# Residue replacements in an antibody Fv modelled against a Mycobacteroides abscessus haemophore domain

Target, from a haemophore haem-binding domain-containing protein of Mycobacteroides abscessus: MQATNSALGIYFDKYPEANAVITDAYLQPESVGASNIRAYFAAHPQQDRELKDIMAPLDDKKRECRTV

Starting antibody Fv: VH: DVQLVESGGGLVQPGGSLRLSCTVSGISINDYSTTWVRQAPGKGLEYIGYISTSGSTYYADSVKGRFTISKDTSKNTVYLQMNSLRAEDTAVYYCARGSLGAPDSGLWGQGTLVTVSS VL: DIQMTQSPSTLSASVGDRVTITCQSSQNILLGIFLSWYQQKPGKAPKLLIYWASRLQSGVPSRFSGSGSGTEFTLTISSLQPDDFATYYCAGMASFSPPTFGQGTKLEIK

Computed backbone of the complex, before any changes:
Amino acid sequence: MQATNSALGIYFDKYPEANAVITDAYLQPESVGASNIRAYFAAHPQQDRELKDIMAPLDDKKRECRTV
Amino acid sequence: DVQLVESGGGLVQPGGSLRLSCTVSGISINDYSTTWVRQAPGKGLEYIGYISTSGSTYYADSVKGRFTISKDTSKNTVYLQMNSLRAEDTAVYYCARGSLGAPDSGLWGQGTLVTVSS
Amino acid sequence: DIQMTQSPSTLSASVGDRVTITCQSSQNILLGIFLSWYQQKPGKAPKLLIYWASRLQSGVPSRFSGSGSGTEFTLTISSLQPDDFATYYCAGMASFSPPTFGQGTKLEIK
């Protein structure tokens, strides 16, 4: 958890727009939020790959990845 | 460099309306979301809503249906329209850059006082 | 909705003390990191200290640190200074839940 938190911090330093997109999406109705997250990462495949690599060790990643 | 300044606070009667402004200098309001937070006298901080870079809005249940957030890009200003005001809306109102929990949320205005009283 | 509970509500300490403030959420914080810590002095806007659970905001002294994950997060001041007497708030966001502030911890001079 601490190693993942540190990696997420570095990730969002590198990709601040991804931080904004994620926080905004989770304030919208779930279907709208999931669509917005999907659209963002479809347009940014490197950011998507890096986030998935960071989240792979966590059980909670499976649930978060359904919406991320 | 970058500043947020709230204005428009004052005394208003219950049931009345008031519009607050958050005027931003040094950055475009289209590059960062803007959050509104209030603090009743002697109380803690309460998140009340925000507007995203794309113009999507969110409101806390305590103000939903009564408050509206909007922006005017030509004036680089975010507005909080408050309708059907109640005594419990009495607070200092702050605007802050960015979403709470992000590095952008390190920039806050000085606050503007709204008093709702007969 | 998410509840953020800080402990203690009031803390008395002396300059030089190590101080720990805890924030507990009723739900997992989004991605385990969307939690921040703020300092507020009377008559002033809150000042961001820590974001993404553990990242120090620019210009904040290194005696401040944040840690935690899931539902439990900690703000630590390693050696308390006179400027640190203030009220501290955590703020956290869960999936599809509004951001919420903790109730605050008032740090007083002993």

The modelled site was largely helical, running from target Asn5 to around Glu30. Light-chain loops covered Leu8, Phe12 and Tyr26 and formed a salt bridge from Arg55 to Asp13. The heavy chain hydrogen-bonded to Thr23 and Asp24, and both chains met Leu27.

All structures and outcomes were computed, and none was confirmed by experiment. Each candidate was made from, and compared with, the best design so far, called the parent sequence. Residues are numbered sequentially along each chain, without a standard antibody scheme.

## Heavy-chain P103R

The P103R replacement in CDR-H3 was predicted to be beneficial. Proline had only grazed target Asn19, whereas arginine formed a salt bridge with target Asp13. Its long, positively charged side chain probably helped by giving this carboxylate another partner. The candidate became the parent sequence.

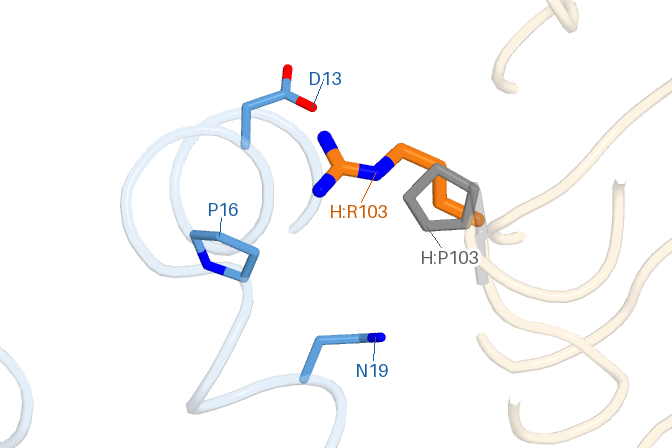
Heavy-chain P103R near target Asp13, Pro16 and Asn19, with the old side chain in gray, the new one in orange and target residues in blue. Only one of the repeated predictions is pictured each time, with dashes for its possible hydrogen bonds; the discussion ignores those that don't recur across predictions.

## Heavy-chain Y50Q and light-chain G32H

Together, Y50Q in CDR-H2 and G32H in CDR-L1 were predicted to be neutral, and neither was kept. Tyr50 had hydrogen-bonded to the target's Asp24 backbone and Gln28 while resting against Asp24 and Leu27; glutamine retained only the Leu27 contact. Light-chain position 32 traded a marginal contact with target Asn5 for one with Leu58. Light-chain Trp52 lost its contact with Asp13, but heavy-chain Tyr58 gained packing and a hydrogen bond with Gln28, perhaps offsetting the losses.

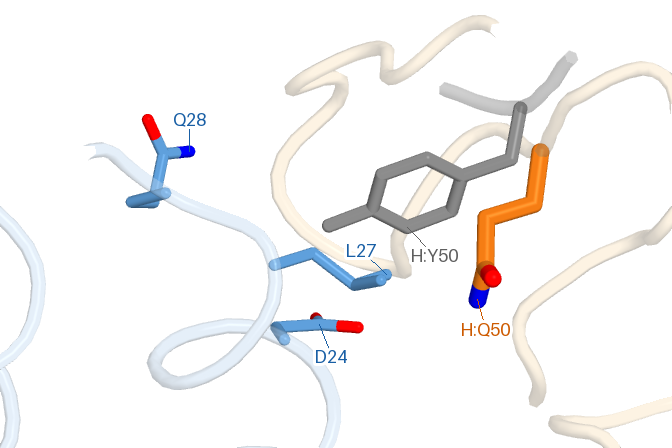
Heavy-chain Y50Q beside target Asp24, Leu27 and Gln28.

## Heavy-chain R103P and light-chain S95D

The candidate carrying R103P and S95D ranked far lower, and its complex could not be modelled with confidence. Restoring proline removed the salt bridge to target Asp13, undoing the earlier gain. In CDR-L3, aspartate introduced a charge where serine had lain against target Tyr26, which may have added to the cost, although S95D was not tested alone.

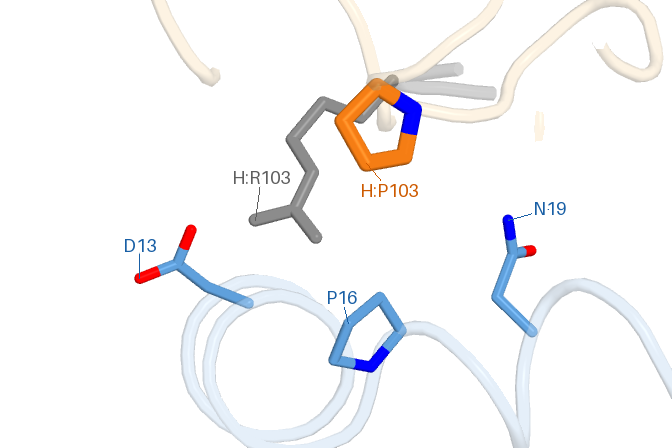
Heavy-chain R103P with target Asp13, Pro16 and Asn19.

## Heavy-chain S105G and light-chain M93G

Predicted binding was much weaker with S105G and M93G, and the Fv's position became uncertain. Ser105 in CDR-H3 had made no consistent target contact, while Met93 in CDR-L3 had packed against target Thr23 and Leu27. Losing that nonpolar side chain is the more obvious explanation, but either glycine could also have loosened its loop.

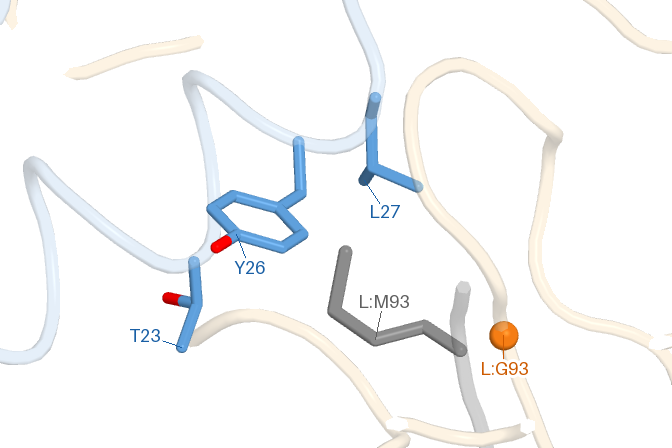
Light-chain M93G near target Thr23, Tyr26 and Leu27.

## Light-chain L30Y and F96Y

The L30Y and F96Y pair underperformed heavily in silico. Leu30 in CDR-L1 and Phe96 in CDR-L3 had both contacted target Tyr26, with Phe96 also meeting Glu30 and forming a backbone-to-backbone hydrogen bond with Tyr26. No reliable arrangement emerged for the candidate. Extra bulk or hydroxyl groups may have disturbed this close fit, but the replacements could not be judged separately.

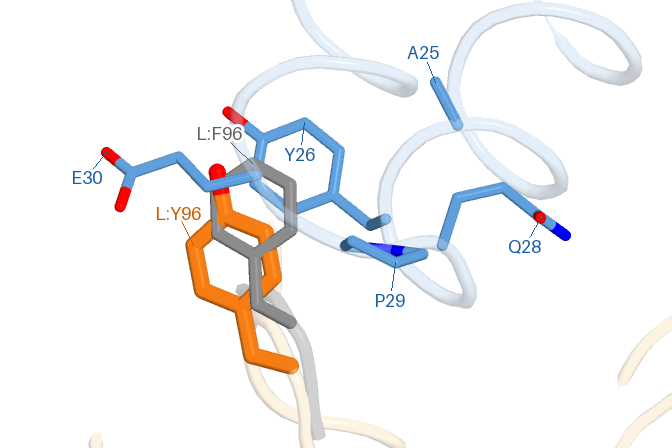
Light-chain F96Y with target Ala25, Tyr26, Gln28, Pro29 and Glu30.

## Light-chain F34W

On its own, F34W in CDR-L1 was predicted to be severely damaging, leaving no dependable model of the complex. Phenylalanine had sat against target Phe12 and Thr23. Tryptophan is also aromatic, so the result suggested that the space could not accommodate its larger ring system.

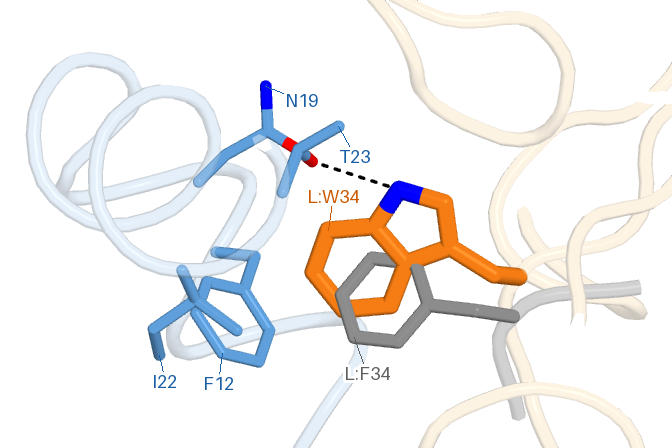
Light-chain F34W among target Phe12, Asn19, Ile22 and Thr23.

## Heavy-chain S56I

S56I in CDR-H2 was predicted to be tolerated, without advantage, and was not retained. Isoleucine packed against target Gln28, which serine had only brushed, while heavy-chain Ser99 lost its hydrogen bond to Thr23. Added nonpolar contact with a polar side chain apparently offered little net benefit.

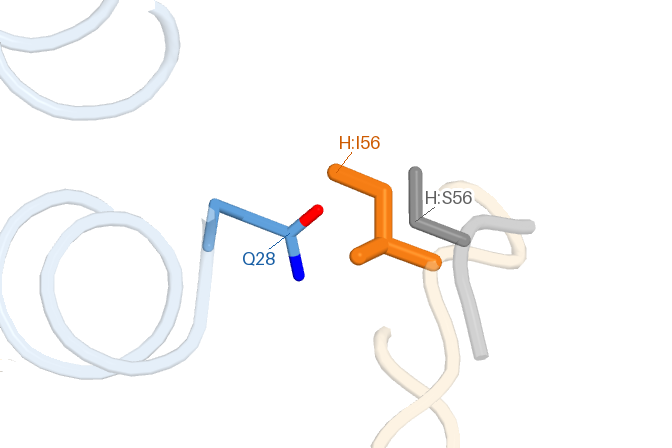
Heavy-chain S56I next to target Gln28.

## Light-chain I33H and S95F

With I33H and S95F, the candidate ranked far below the parent sequence and had no well-defined placement. Ile33 in CDR-L1 had nestled against target Asn5, Leu8 and Phe12, a largely nonpolar patch that may suit histidine poorly. Phenylalanine at position 95 could equally have crowded target Tyr26, which the small serine had contacted.

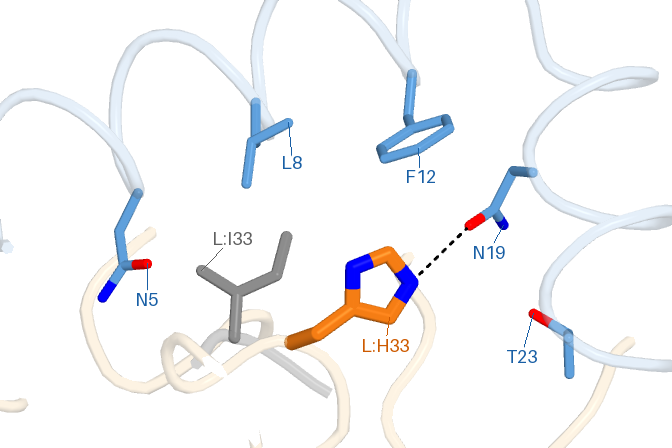
Light-chain I33H with target Asn5, Leu8, Phe12, Asn19 and Thr23.

## Heavy-chain S99R and A102P

Combining S99R and A102P in CDR-H3 was predicted to be strongly deleterious. Ser99 had hydrogen-bonded to target Thr23, and Ala102 had lightly touched Asn19; the new contacts were too uncertain to assign. Arginine may have been too large, or proline may have distorted the backbone just before Arg103.

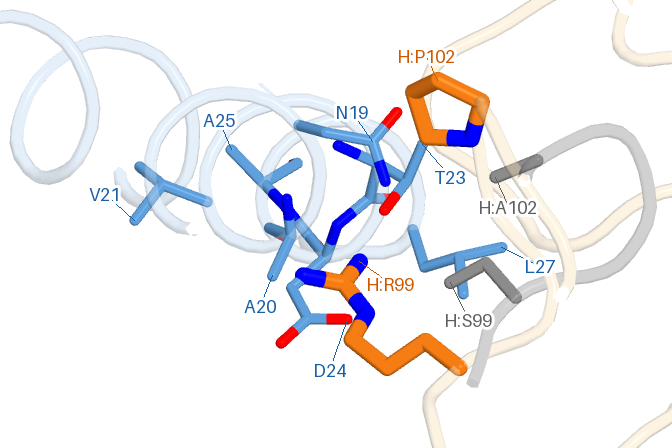
Heavy-chain S99R and A102P laid onto the parent sequence's pose, with target Asn19, Ala20, Val21, Thr23, Asp24, Ala25 and Leu27.

## Light-chain F96R

F96R gave weaker predicted binding and an unresolved binding orientation. Although arginine might in principle have paired with target Glu30, it removed the ring that had lain against Glu30 and Tyr26. This position appeared to need nonpolar packing more than complementary charge.

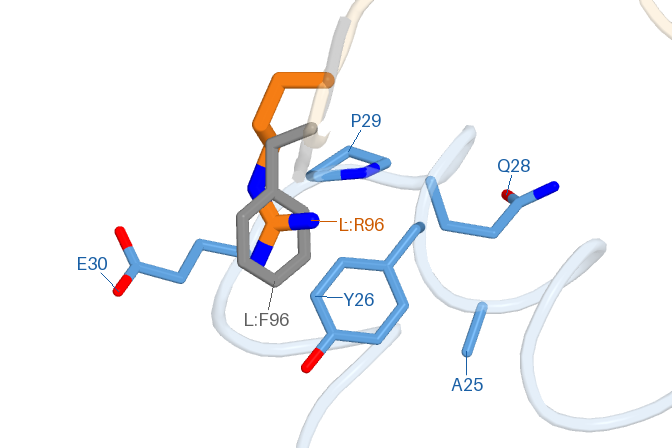
Light-chain F96R near target Ala25, Tyr26, Gln28, Pro29 and Glu30.

## Light-chain L31G

The single replacement L31G in CDR-L1 ranked much lower, and the Fv could not be placed reliably. Leucine had packed against target Phe12. Glycine probably left that hydrophobic surface uncovered and may have made the loop more flexible.

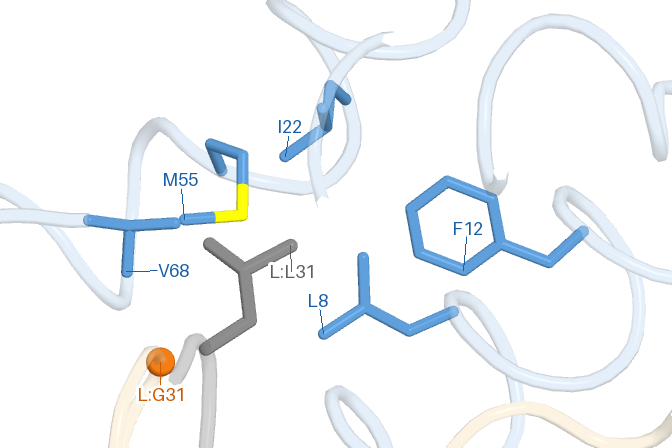
Light-chain L31G with target Leu8, Phe12, Ile22, Met55 and Val68.

## Heavy-chain R103S

R103S underperformed in silico and yielded no trustworthy complex. Short, uncharged serine could not reproduce the salt bridge to target Asp13. Since proline had also ranked below arginine, the earlier gain seemed to come from charge and reach rather than simply from removing proline.

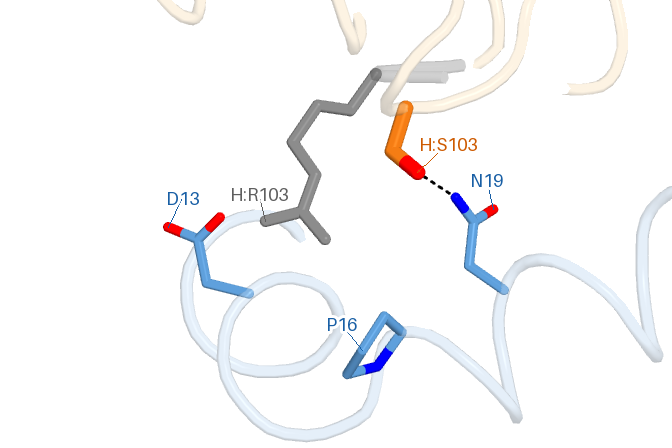
Heavy-chain R103S beside target Asp13, Pro16 and Asn19.

## Light-chain P99F

P99F in CDR-L3 left the ranking essentially unchanged, so the parent sequence stood. Proline had rested against target Leu27, whereas phenylalanine made no persistent target contact. That contact seemed dispensable, perhaps because other residues also covered Leu27.

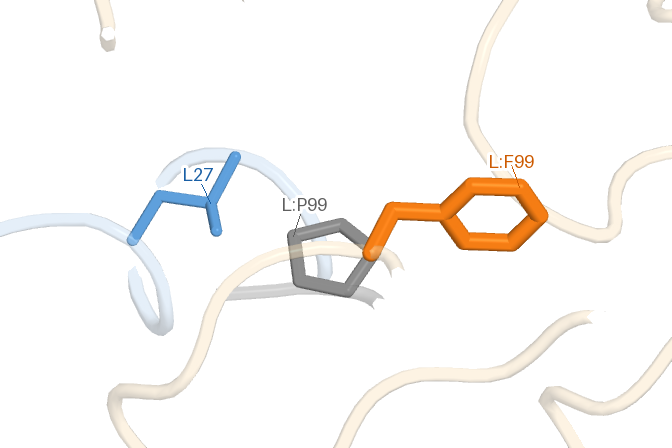
Light-chain P99F and target Leu27.

## Heavy-chain Y58S

Y58S in CDR-H2 was predicted to be advantageous. In the parent sequence, tyrosine had only skimmed target Leu27; serine packed against it and hydrogen-bonded to its backbone. Heavy-chain Thr57 gained a backbone hydrogen bond to Gln28, light-chain Leu31 reached Met55, and light-chain Phe96 reached Gly33, although light-chain Trp52 lost contact with Asp13 and Asn19. The smaller side chain may have let the loop settle closer to the target. This candidate became the parent sequence.

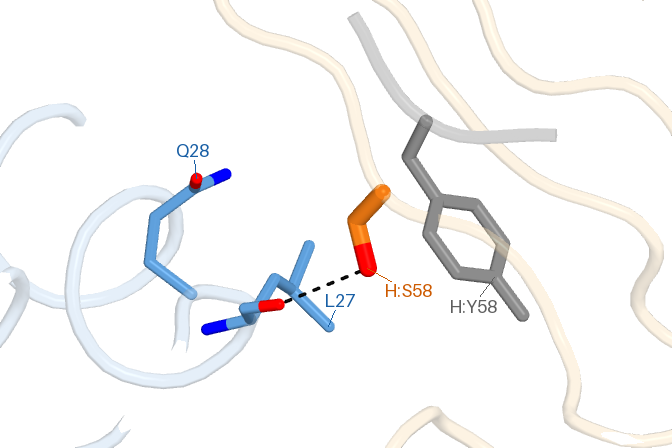
Heavy-chain Y58S with target Leu27 and Gln28.

## Heavy-chain Y50F and S58N

The candidate with Y50F and S58N ranked lower. Phe50 still packed against target Asp24 and Leu27 but lacked the hydroxyl that had hydrogen-bonded to Asp24. Asn58 preserved both of serine's interactions with Leu27. Elsewhere, the bond from heavy-chain Thr57 to Gln28 disappeared, as did light-chain Leu31's contacts with Ile22 and Met55. Either replacement could have been responsible, especially as Tyr50 had earlier been replaced without net loss in another pair.

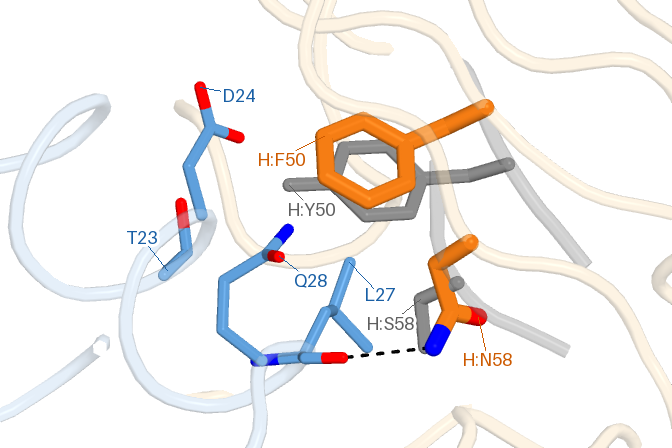
Heavy-chain Y50F and S58N near target Thr23, Asp24, Leu27 and Gln28.

## Heavy-chain A102N and light-chain L31F

Together, A102N and L31F outperformed the parent sequence in silico, and both were carried forward. Where alanine had scarcely reached target Asn19, the amide of Asn102 hydrogen-bonded to Asn19 and Thr23. Phe31 kept leucine's contacts with target Phe12, Ile22 and Met55 and added Leu8 and Leu51, apparently filling this hydrophobic pocket more fully. Both changes were chemically plausible, but neither was isolated.

Heavy-chain Ser52 and Ser56 also gained contact with Asp24, the latter through a hydrogen bond, and light-chain Trp52 regained Asp13. Light-chain Ile33, Phe34 and Pro99 lost contact with Phe12, Thr23 and Leu27, respectively.

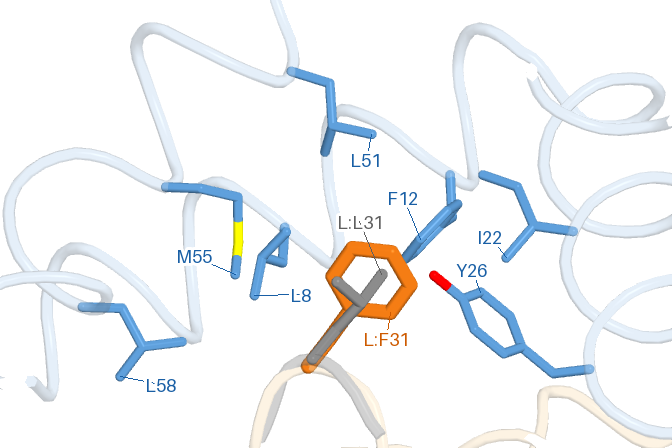
Light-chain L31F among target Leu8, Phe12, Ile22, Tyr26, Leu51, Met55 and Leu58.

## Final design and preferences of the site

The best design carried heavy-chain Y58S, A102N and P103R with light-chain L31F. It ranked far higher than the starting Fv, and its interface was predicted with confidence.

Final sequence: VH: DVQLVESGGGLVQPGGSLRLSCTVSGISINDYSTTWVRQAPGKGLEYIGYISTSGSTSYADSVKGRFTISKDTSKNTVYLQMNSLRAEDTAVYYCARGSLGNRDSGLWGQGTLVTVSS VL: DIQMTQSPSTLSASVGDRVTITCQSSQNILFGIFLSWYQQKPGKAPKLLIYWASRLQSGVPSRFSGSGSGTEFTLTISSLQPDDFATYYCAGMASFSPPTFGQGTKLEIK

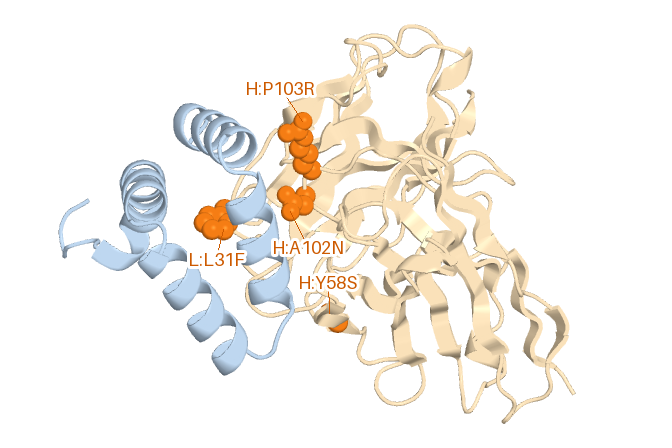
The final complex, with the target in pale blue, the binder in pale orange and side chains that differ from the start as orange spheres.

The predictions favored a hydrophobic light-chain surface bordered by polar heavy-chain contacts. The target pocket around Phe12 suited a large nonpolar residue at light-chain position 31, supported by Ile33 and Phe34. Target Tyr26 and Leu27 were best served by retaining light-chain Leu30, Met93, Ser95 and Phe96, although only Phe96 was tested alone.

On the heavy chain, the predictions favored arginine at position 103 opposite Asp13 and a small hydrogen-bonding residue at position 58 beside the Leu27 backbone. With less certainty, they supported Asn102 facing Asn19 and Thr23, and Tyr50 facing Asp24. The clearest replacements to avoid were glycine at light-chain 31, tryptophan at light-chain 34, arginine at light-chain 96 and any that removed the salt bridge from heavy-chain 103. Extra nonpolar bulk at heavy-chain 56 or light-chain 99 brought no predicted benefit.